Engineer: What is the target, and where is its site?

Analyst: It is a four-helix bundle protein from an Acidobacteriota bacterium, possibly one domain of a larger protein. The site is a helical surface formed by stretches near both ends of the chain. All structures and binding effects here come from computational prediction, not measurement.

Engineer: The target sequence is: MAILTDLVVWQLADELRNEVFRLVGAERVHGDFRFRDQIRSAVSGVAANIAEGYGRRSHAEFARFLDFAMGSLRETENWLLDGAARGYWTSKQTSSAKLLCKRLTVALNNLRKYLRSTQTP

The starting antibody Fv, heavy chain (HC) and light chain (LC), is: VH: EVQLVESGGGLVQPGGSLRLSCAASGFTSSDYIDHWVRQAPGKGLEWVAYIFTEIGATSYADSVKGRFTISADTSKNTAYLQMNSLRAEDTAVYYCAREDLGYFNGYLQGLQYWGQGTLVTVSS VL: DIQMTQSPSSLSASVGDRVTITCRASQSIYNFLAWYQQKPGKAPKLLIYSASSLQSGVPSRFSGSRSGTDFTLTISSLQPEDFATYYCQQDFYHNYVTFGQGTKVEIK

A model of the two together, with the target as the first chain:
């Protein structure tokens, strides 16, 4: 039986969190405490919602929490764009995080589809 | 049927240049990353570069950084590897490979598709 | 950089033997590991993805497992067509891709 940390969606979310934490460790970001708190909260919410849904008993509940994880992922993407607009990063410096976001989007969508397909009466 | 076909290999002198092409056909997914992987005669696989065209992300192995440039033309479904300042150690069969970002049941699928390779020989 | 140390570099075995090939990552790569088979003169073929998931069309005698940073490819009953070189591959970590050095499996 798989444990939470064996789930690919969780592993991608954890790696995204690590990459975002690396980006906000940059000196240009250092003094912008509100921005750092917001993006850290958003990206941490991705893994947190996956973990919450995994602890649920039904596929429908799990899929619902993957919807919430997707929301946190979109918020993280928006903060990455906002940080680039603030001059904290170049587009190239955010490439790794953007690729992680795309991989995670695909993985979340397909897992949600699988979970919902097993809910038919 | 999906297919990747490499072309552009050949014999070139040290310091010379070549451009490899990887033509893709039959693919329906838009979520992919194209890779170049090379294999020197009698040696193992060495990853060279990738491109994720959708977001413009590229990455290169240290052994080729600054000399090779990966690019893509989505209108032709073709990826390219521009190889400059070639050295004897660049002699290899060059494969293109495609990583489909799609997944089954939440798992990443690795490099699912490979071409048959094109030989590059760097020799005086 | 992630170093992938693959062992053994070669082995000989008889048809029907259980064969185990290992790959060790220099740091955690989660389940971001694939195994490939390559026969002489051919392109590599994906066998296992995400450490333990079997690619479509690959015989069930192939399996993969992970313990921490140690990854194992197992062939439960070696067949004559399994003569090949096997590579592990990590991808995705810090936008780098790394292959192990390969394991040549020879049939006695």
């Amino acid at each position: 039986m798989a444990i939470l940390t064996d789930l690919v969606v969780w592993q991608l979310a954890d790696e995204l969190r690590n990459e975002v934490f690396r980006l906000v460790g940059a000196e240009r970001v250092h003094g912008d405490f509100r921005f750092r708190d917001q993006i850290r909260s958003a990206v941490s919410g991705v893994a947190a919602n996956i973990a919450e849904g995994y602890g649920r008993r039904s596929h429908a509940e799990f899929a619902r929490f993957l919807d919430f994880a997707m929301g946190s992922l979109r918020e993280t993407e928006n903060w990455l764009l906002d940080g680039a607009a603030r001059g904290y990063w170049t587009s190239k410096q955010t490439s790794s995080a953007k690729l992680l976001c795309k991989r995670l989007t695909v993985a979340l969508n397909n897992l949600r589809k699988y979970l919902r397909s097993t809910q038919t009466p | 049927e999906v297919q990747l076909v490499e072309s552009g290999g050949g014999l070139v002198q040290p310091g010379g240049s070549l451009r490899l092409s990887c033509a893709a056909s039959g693919f329906t997914s838009s979520d992919y990353i194209d890779h170049w992987v090379r294999q020197a005669p009698g040696k193992g696989l060495e990853w060279v570069a990738y491109i994720f065209t959708e977001i413009g992300a590229t990455s290169y192995a240290d052994s080729v950084k600054g000399r090779f440039t990966i690019s893509a033309d989505t209108s032709k479904n073709t990826a390219y590897l521009q190889m400059n300042s070639l050295r004897a150690e660049d002699t290899a069969v060059y494969y293109c490979a495609r990583e489909d970002l799609g997944y089954f049941n939440g798992y990443l699928q690795g490099l699912q598709y490979w071409g048959q390779g094109t030989l590059v020989t760097v020799s005086s | 950089d992630i170093q992938m140390t693959q062992s053994p570099s070669s082995l000989s075995a008889s048809v029907g033997d259980r064969v185990t090939i290992t790959c060790r990552a220099s740091q955690s790569i989660y389940n971001f590991l694939a195994w490939y088979q390559q026969k002489p003169g051919k392109a590599p073929k994906l066998l296992i993805y995400s450490a333990s998931s079997l690619q479509s069309g690959v015989p069930s005698r192939f399996s993969g497992s992970r313990s921490g940073t140690d990854f194992t490819l197992t062939i439960s009953s070696l067949q004559p067509e399994d003569f090949a070189t096997y590579y592990c591959q990590q991808d995705f970590y810090h936008n780098y891709v790394t292959f192990g050095q390969g394991t040549k499996v020879e049939i006695k």

Numbering is sequential along each chain, and residues without HC or LC belong to the target. For the first step, do HC Tyr50 to Lys and HC Gly106 to Lys make a stronger or weaker binder?

Analyst: Far weaker, as predicted, with no reliable pose. HC Tyr50 rests against Leu99, while HC Gly106 has no lasting contact. A charge beside that leucine may be costly, but the mutations are not separated.

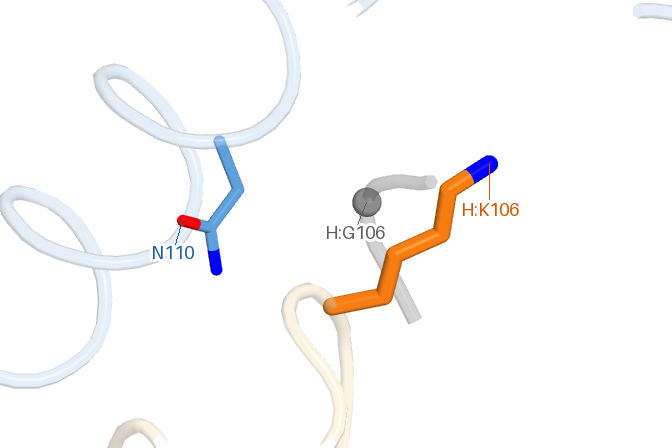
HC Gly106 to Lys near Asn110, with the old residue in gray, the new in orange and the target in blue. In every panel, a dashed line is a polar contact in that particular model; a bond that most other predictions lack is treated as absent in the text.

Engineer: Do HC Leu101 to Gln, HC Tyr103 to Gln and LC Tyr30 to Arg raise, lower or preserve binding?

Analyst: They sharply lower predicted binding, leaving the pose uncertain. In the parent sequence, HC Leu101 lies against Arg103, and LC Tyr30 packs on Gln11 and hydrogen-bonds to Asp14. HC Tyr103 has no stable contact, so the other two are likelier causes.

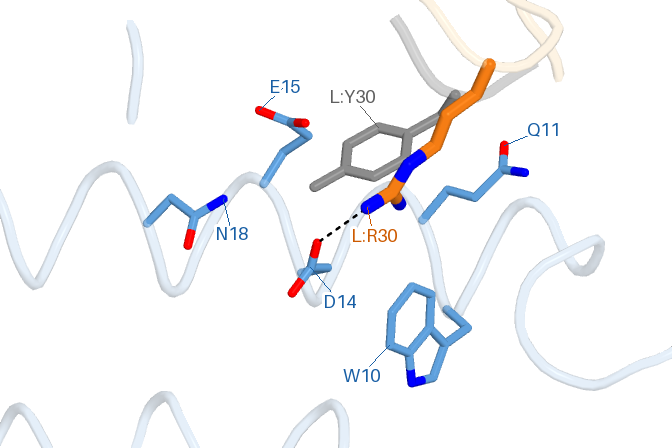
LC Tyr30 to Arg, with Gln11, Asp14 and Glu15.

Engineer: Should HC Asn105 to Thr and LC Phe32 to Tyr go into affinity maturation?

Analyst: No; modelled binding drops steeply, and no dependable pose emerges. HC Asn105 makes no regular contact, but LC Phe32 sits against Gln11 and Leu12, where an added hydroxyl may not fit.

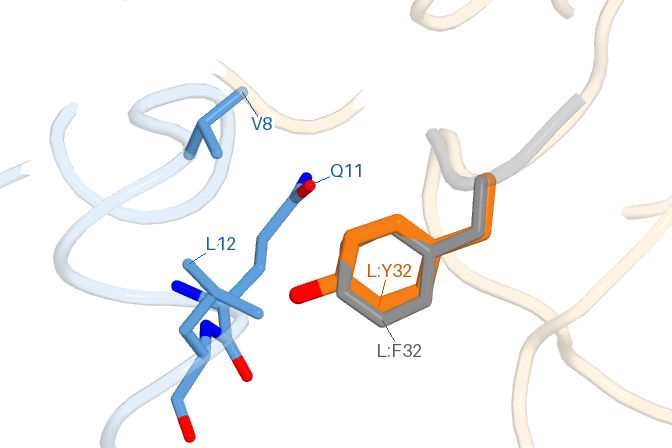
LC Phe32 to Tyr, overlaid on the parent pose beside Val8, Gln11 and Leu12.

Engineer: What do HC Leu101 to Ile, HC Gly106 to Lys and LC Tyr93 to Phe do to affinity?

Analyst: They leave predicted affinity about the same. HC Ile101 only grazes Arg103 and its neighbors, HC Lys106 brushes Asn110, and LC Phe93 keeps the packing on Glu15. LC Asn31 loses a backbone hydrogen bond to Gln11. Since HC Lys106 is tolerated here, HC Lys50 looks the likelier problem in the first step.

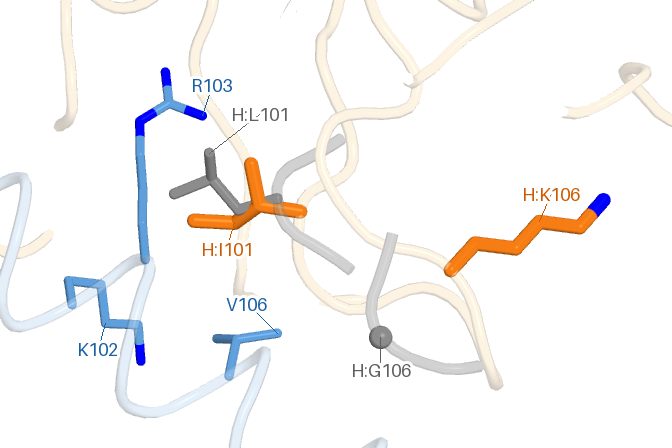
HC Leu101 to Ile and HC Gly106 to Lys, with Lys102, Arg103 and Val106.

Engineer: Is the variant with HC Ile55 to Tyr and LC Phe92 to Leu stronger or weaker?

Analyst: Neither; it is predicted to be about on par. HC position 55 moves from Lys98 and Leu99 to Lys102, and LC position 92 from Leu12, Leu100 and Arg103 to Glu15. HC Asp31 and HC Glu54 gain packing while LC Asn95 loses some, so the changes may offset.

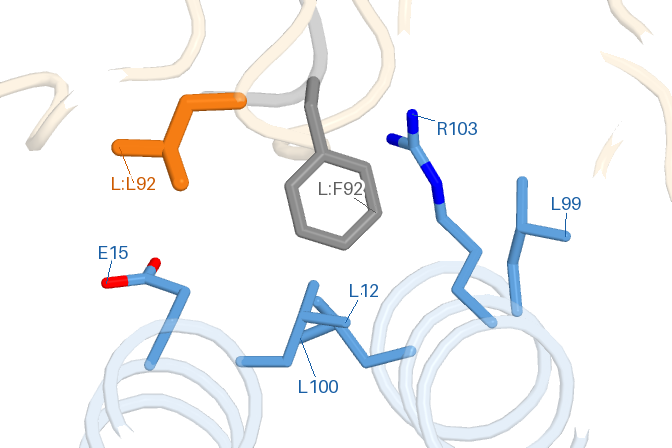
LC Phe92 to Leu, with Leu12, Glu15, Leu100 and Arg103.

Engineer: Do HC Gly102 to Asn, HC Asn105 to His and LC Asn31 to Ser raise, lower or preserve binding?

Analyst: They raise predicted binding, and all enter the parent sequence. LC Ser31 trades a hydrogen bond to the Asp6 backbone for another to Gln11, keeping its own backbone bond there. HC Asn102 skims Val106 and Asn110, as glycine does, and HC His105 has no firm contact. The short serine may suit Gln11, but no mutation is isolated.

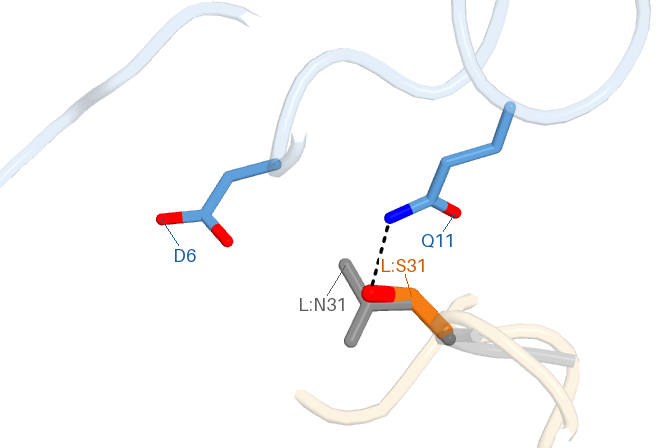
LC Asn31 to Ser, with Asp6 and Gln11.

Engineer: Should HC Glu99 to Asp and LC Tyr93 to Leu be adopted?

Analyst: They are optional, as computed binding hardly moves, and the parent sequence stays. The shorter HC Asp99 loses the salt bridge to Arg103, which therefore seems dispensable here. LC Leu93 still packs on Glu15, apparently needing no ring.

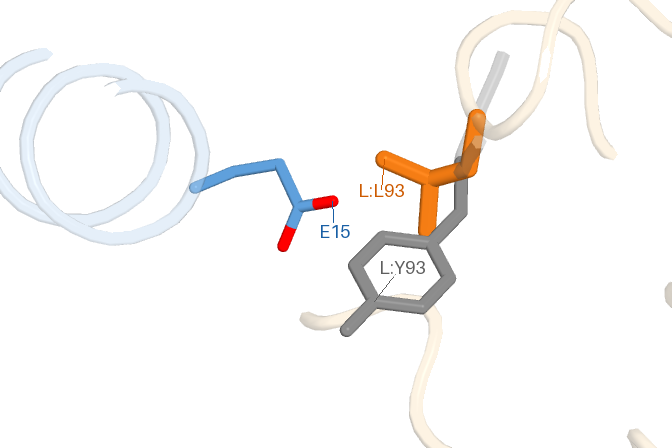
LC Tyr93 to Leu beside Glu15.

Engineer: What do HC Ala57 to His and LC Asn95 to Asp do to affinity?

Analyst: They raise predicted affinity, and both are kept. HC Ala57 scarcely reaches Ser95, whereas histidine hydrogen-bonds to it and packs on Ser95, Ser96 and Leu99. LC Asp95 retains the hydrogen bond to Ser96 but not the packing, and HC His105 now meets Tyr114. The polar ring plausibly fills a gap, though the pair shares the credit.

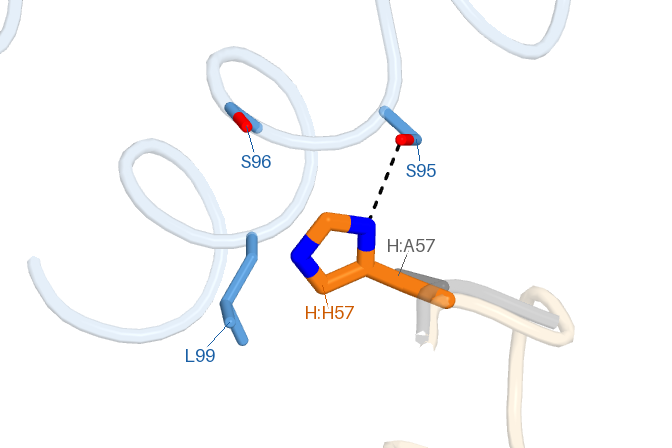
HC Ala57 to His, with Ser95, Ser96 and Leu99.

Engineer: Do HC Ile55 to Val and HC Tyr107 to Thr give a stronger or weaker binder?

Analyst: Neither; the prediction is roughly level. HC Val55 keeps the contact with Lys98. HC Thr107 loses the tyrosine's packing on Val8, while LC Tyr93 gains contact with Glu15, perhaps compensating.

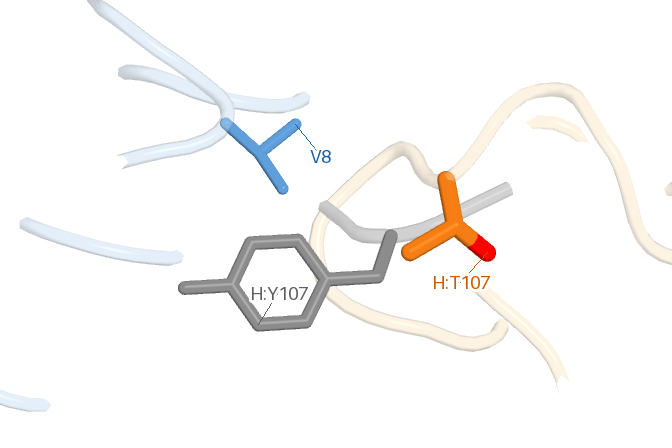
HC Tyr107 to Thr near Val8.

Engineer: Do HC Tyr50 to Asp and HC Leu108 to Asp raise, lower or preserve binding?

Analyst: They lower modelled binding. HC Asp50 gives up the packing on Leu99, and HC Asp108 brushes Val8, where the leucine by now has no steady contact. HC His57 loses packing on Ser95 and Ser96, although HC Ile55 and LC Tyr30 gain contacts. Charges probably suit these nonpolar spots poorly.

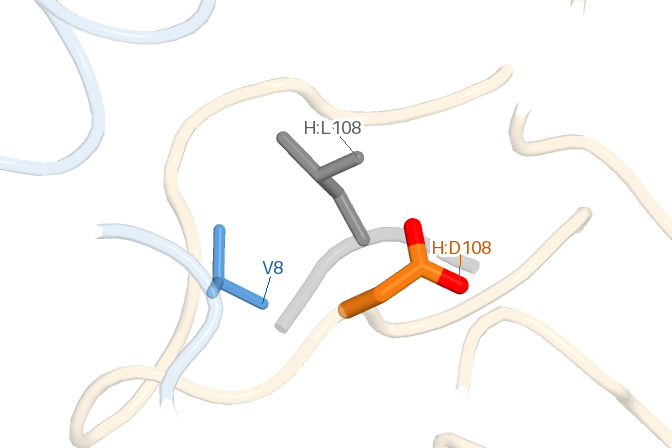
HC Leu108 to Asp near Val8, with the parent binder overlaid on the new pose.

Engineer: Should HC Phe52 to Leu and LC Tyr30 to Leu go forward?

Analyst: No; they are predicted to undermine binding severely, with no trustworthy pose. HC Phe52 covers Leu99 and Lys102, while LC Tyr30 spans Gln11 and Asp14. Leucine offers less surface and cannot make the hydrogen bond to Asp14, so either mutation could be responsible.

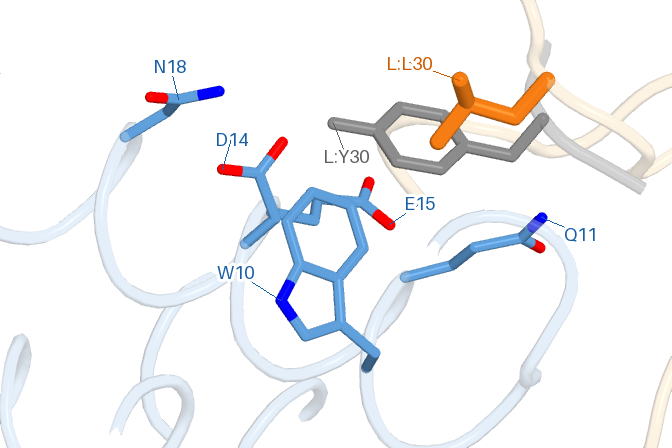
LC Tyr30 to Leu, with Gln11, Asp14 and Glu15.

Engineer: What do HC Ile33 to Leu and HC Leu108 to Val do to affinity?

Analyst: They raise computed affinity, and both join the parent sequence. HC position 33 packs on Leu99 before and after, and HC position 108 has no stable contact either way. HC Tyr107 gains Ala107 and LC Tyr93 gains Glu15, while contacts from HC Tyr103, HC His105 and LC Phe92 disappear. These shifts do not clearly explain the gain.

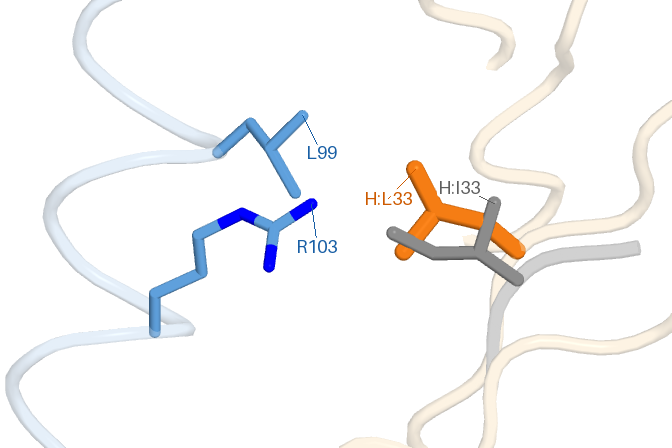
HC Ile33 to Leu, with Leu99 and Arg103.

Engineer: Is the variant with HC Leu101 to Glu and LC Ser31 to Asn stronger or weaker?

Analyst: Much weaker in the prediction, with no settled pose. Glutamate might pair with Arg103, but it replaces a nonpolar side chain resting there. The LC mutation removes the serine bonded to Gln11, yet the starting design holds a pose with asparagine, so HC Glu101 is the likelier cause.

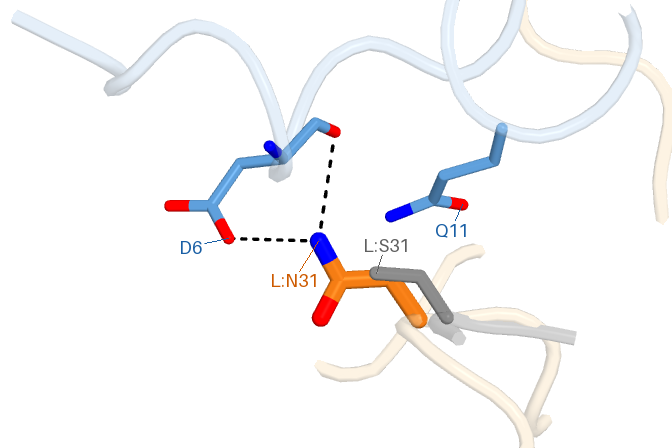
LC Ser31 to Asn, with Asp6 and Gln11.

Engineer: Do HC Glu54 to Lys and LC Tyr30 to Phe raise, lower or preserve binding?

Analyst: They greatly lower expected binding, and the pose is unresolved. One reverses the charge that forms a salt bridge with Lys102; the other removes the hydroxyl available to Asp14. Either could be costly.

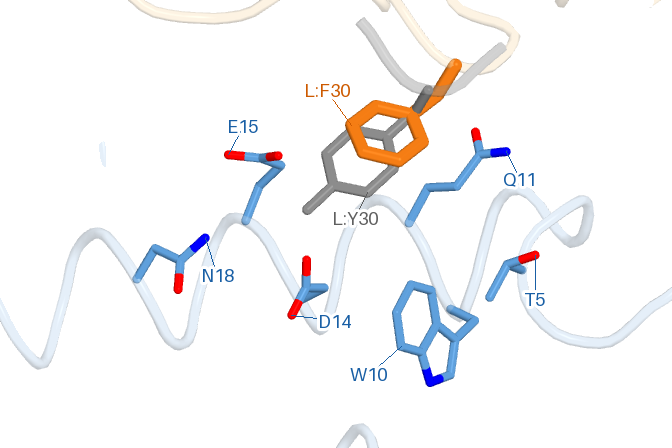
LC Tyr30 to Phe, with Gln11, Asp14 and Glu15.

Engineer: Should HC Gly106 to Met and HC Tyr107 to Arg be included?

Analyst: No; predicted binding falls. Where glycine only brushes Asn110, HC Met106 reaches Leu111 and Tyr114. But HC Tyr107 now packs on Val8, Leu12, Arg103, Val106 and Ala107 and hydrogen-bonds to Arg103, whereas arginine merely grazes Val8. Threonine is tolerated in an earlier parent sequence, so the cost may reflect the positive charge or the tyrosine's expanded role.

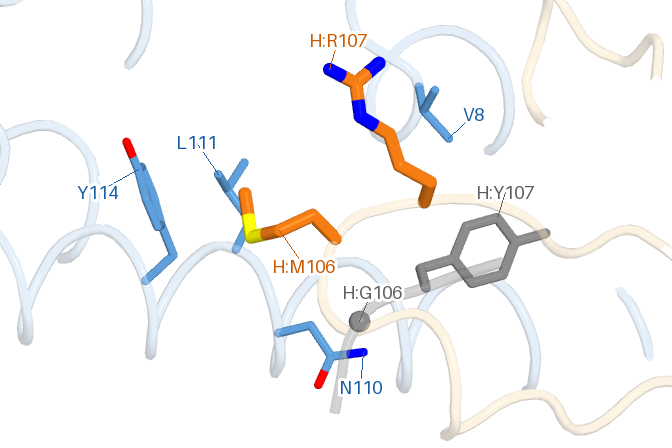
HC Tyr107 to Arg and HC Gly106 to Met, with Val8, Leu111 and Tyr114 and the parent binder overlaid on the new pose.

Engineer: What do LC Tyr30 to Met and LC Phe92 to Met do to affinity?

Analyst: They reduce predicted affinity sharply. LC Met30 keeps Gln11 but loses both packing and the hydrogen bond with Asp14, while LC position 92 only skims Glu15 either way. LC Ser31 also loses its backbone bond to Gln11, and HC Asn102 its packing on Val106. The missing tyrosine seems the likelier cause.

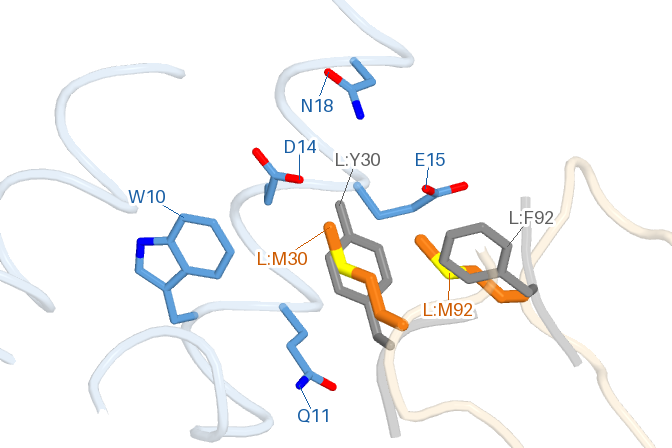
LC Tyr30 to Met, with Gln11, Asp14 and Glu15.

Engineer: Which design is best overall?

Analyst: The one carrying HC Leu33, HC His57, HC Asn102, HC His105, HC Val108, LC Ser31 and LC Asp95. It is predicted to bind far better than the start, with a confidently modelled interface.

Its sequence is: VH: EVQLVESGGGLVQPGGSLRLSCAASGFTSSDYLDHWVRQAPGKGLEWVAYIFTEIGHTSYADSVKGRFTISADTSKNTAYLQMNSLRAEDTAVYYCAREDLNYFHGYVQGLQYWGQGTLVTVSS VL: DIQMTQSPSSLSASVGDRVTITCRASQSIYSFLAWYQQKPGKAPKLLIYSASSLQSGVPSRFSGSRSGTDFTLTISSLQPEDFATYYCQQDFYHDYVTFGQGTKVEIK

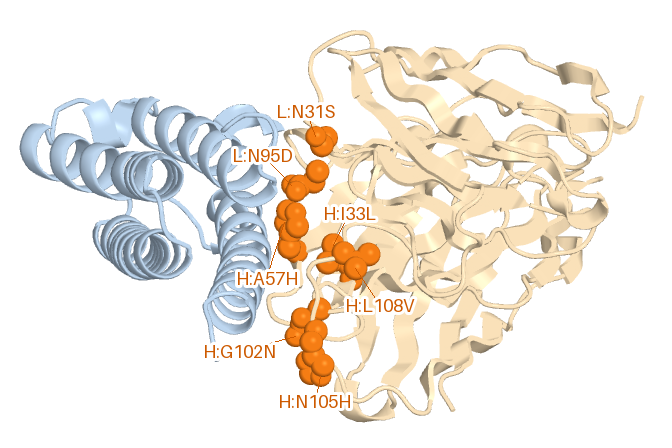
The whole final complex, with the target pale blue, the binder pale orange and the mutated side chains as orange spheres.

Engineer: What does this target want from a binder?

Analyst: The predictions favor nonpolar and aromatic cover for Leu99 from HC Leu33, HC Tyr50 and HC Phe52, with HC His57 and LC Asp95 hydrogen-bonding to Ser95 and Ser96. Lys102 takes acidic partners, HC Asp31 and HC Glu54. Arg103 suits an aliphatic side chain at HC position 101, with HC Tyr107 bridging toward Val8 and Leu12.

Around Gln11, they favor LC Ser31, LC Phe32 and especially LC Tyr30, which bonds to Asp14. Every variant replacing that tyrosine is predicted to be far weaker, though each carries other mutations. HC position 55 and LC position 93 appear more forgiving. The predictions argue against charges at HC positions 50, 101 and 107, a positive charge facing Lys102, and a hydroxyl on LC Phe32.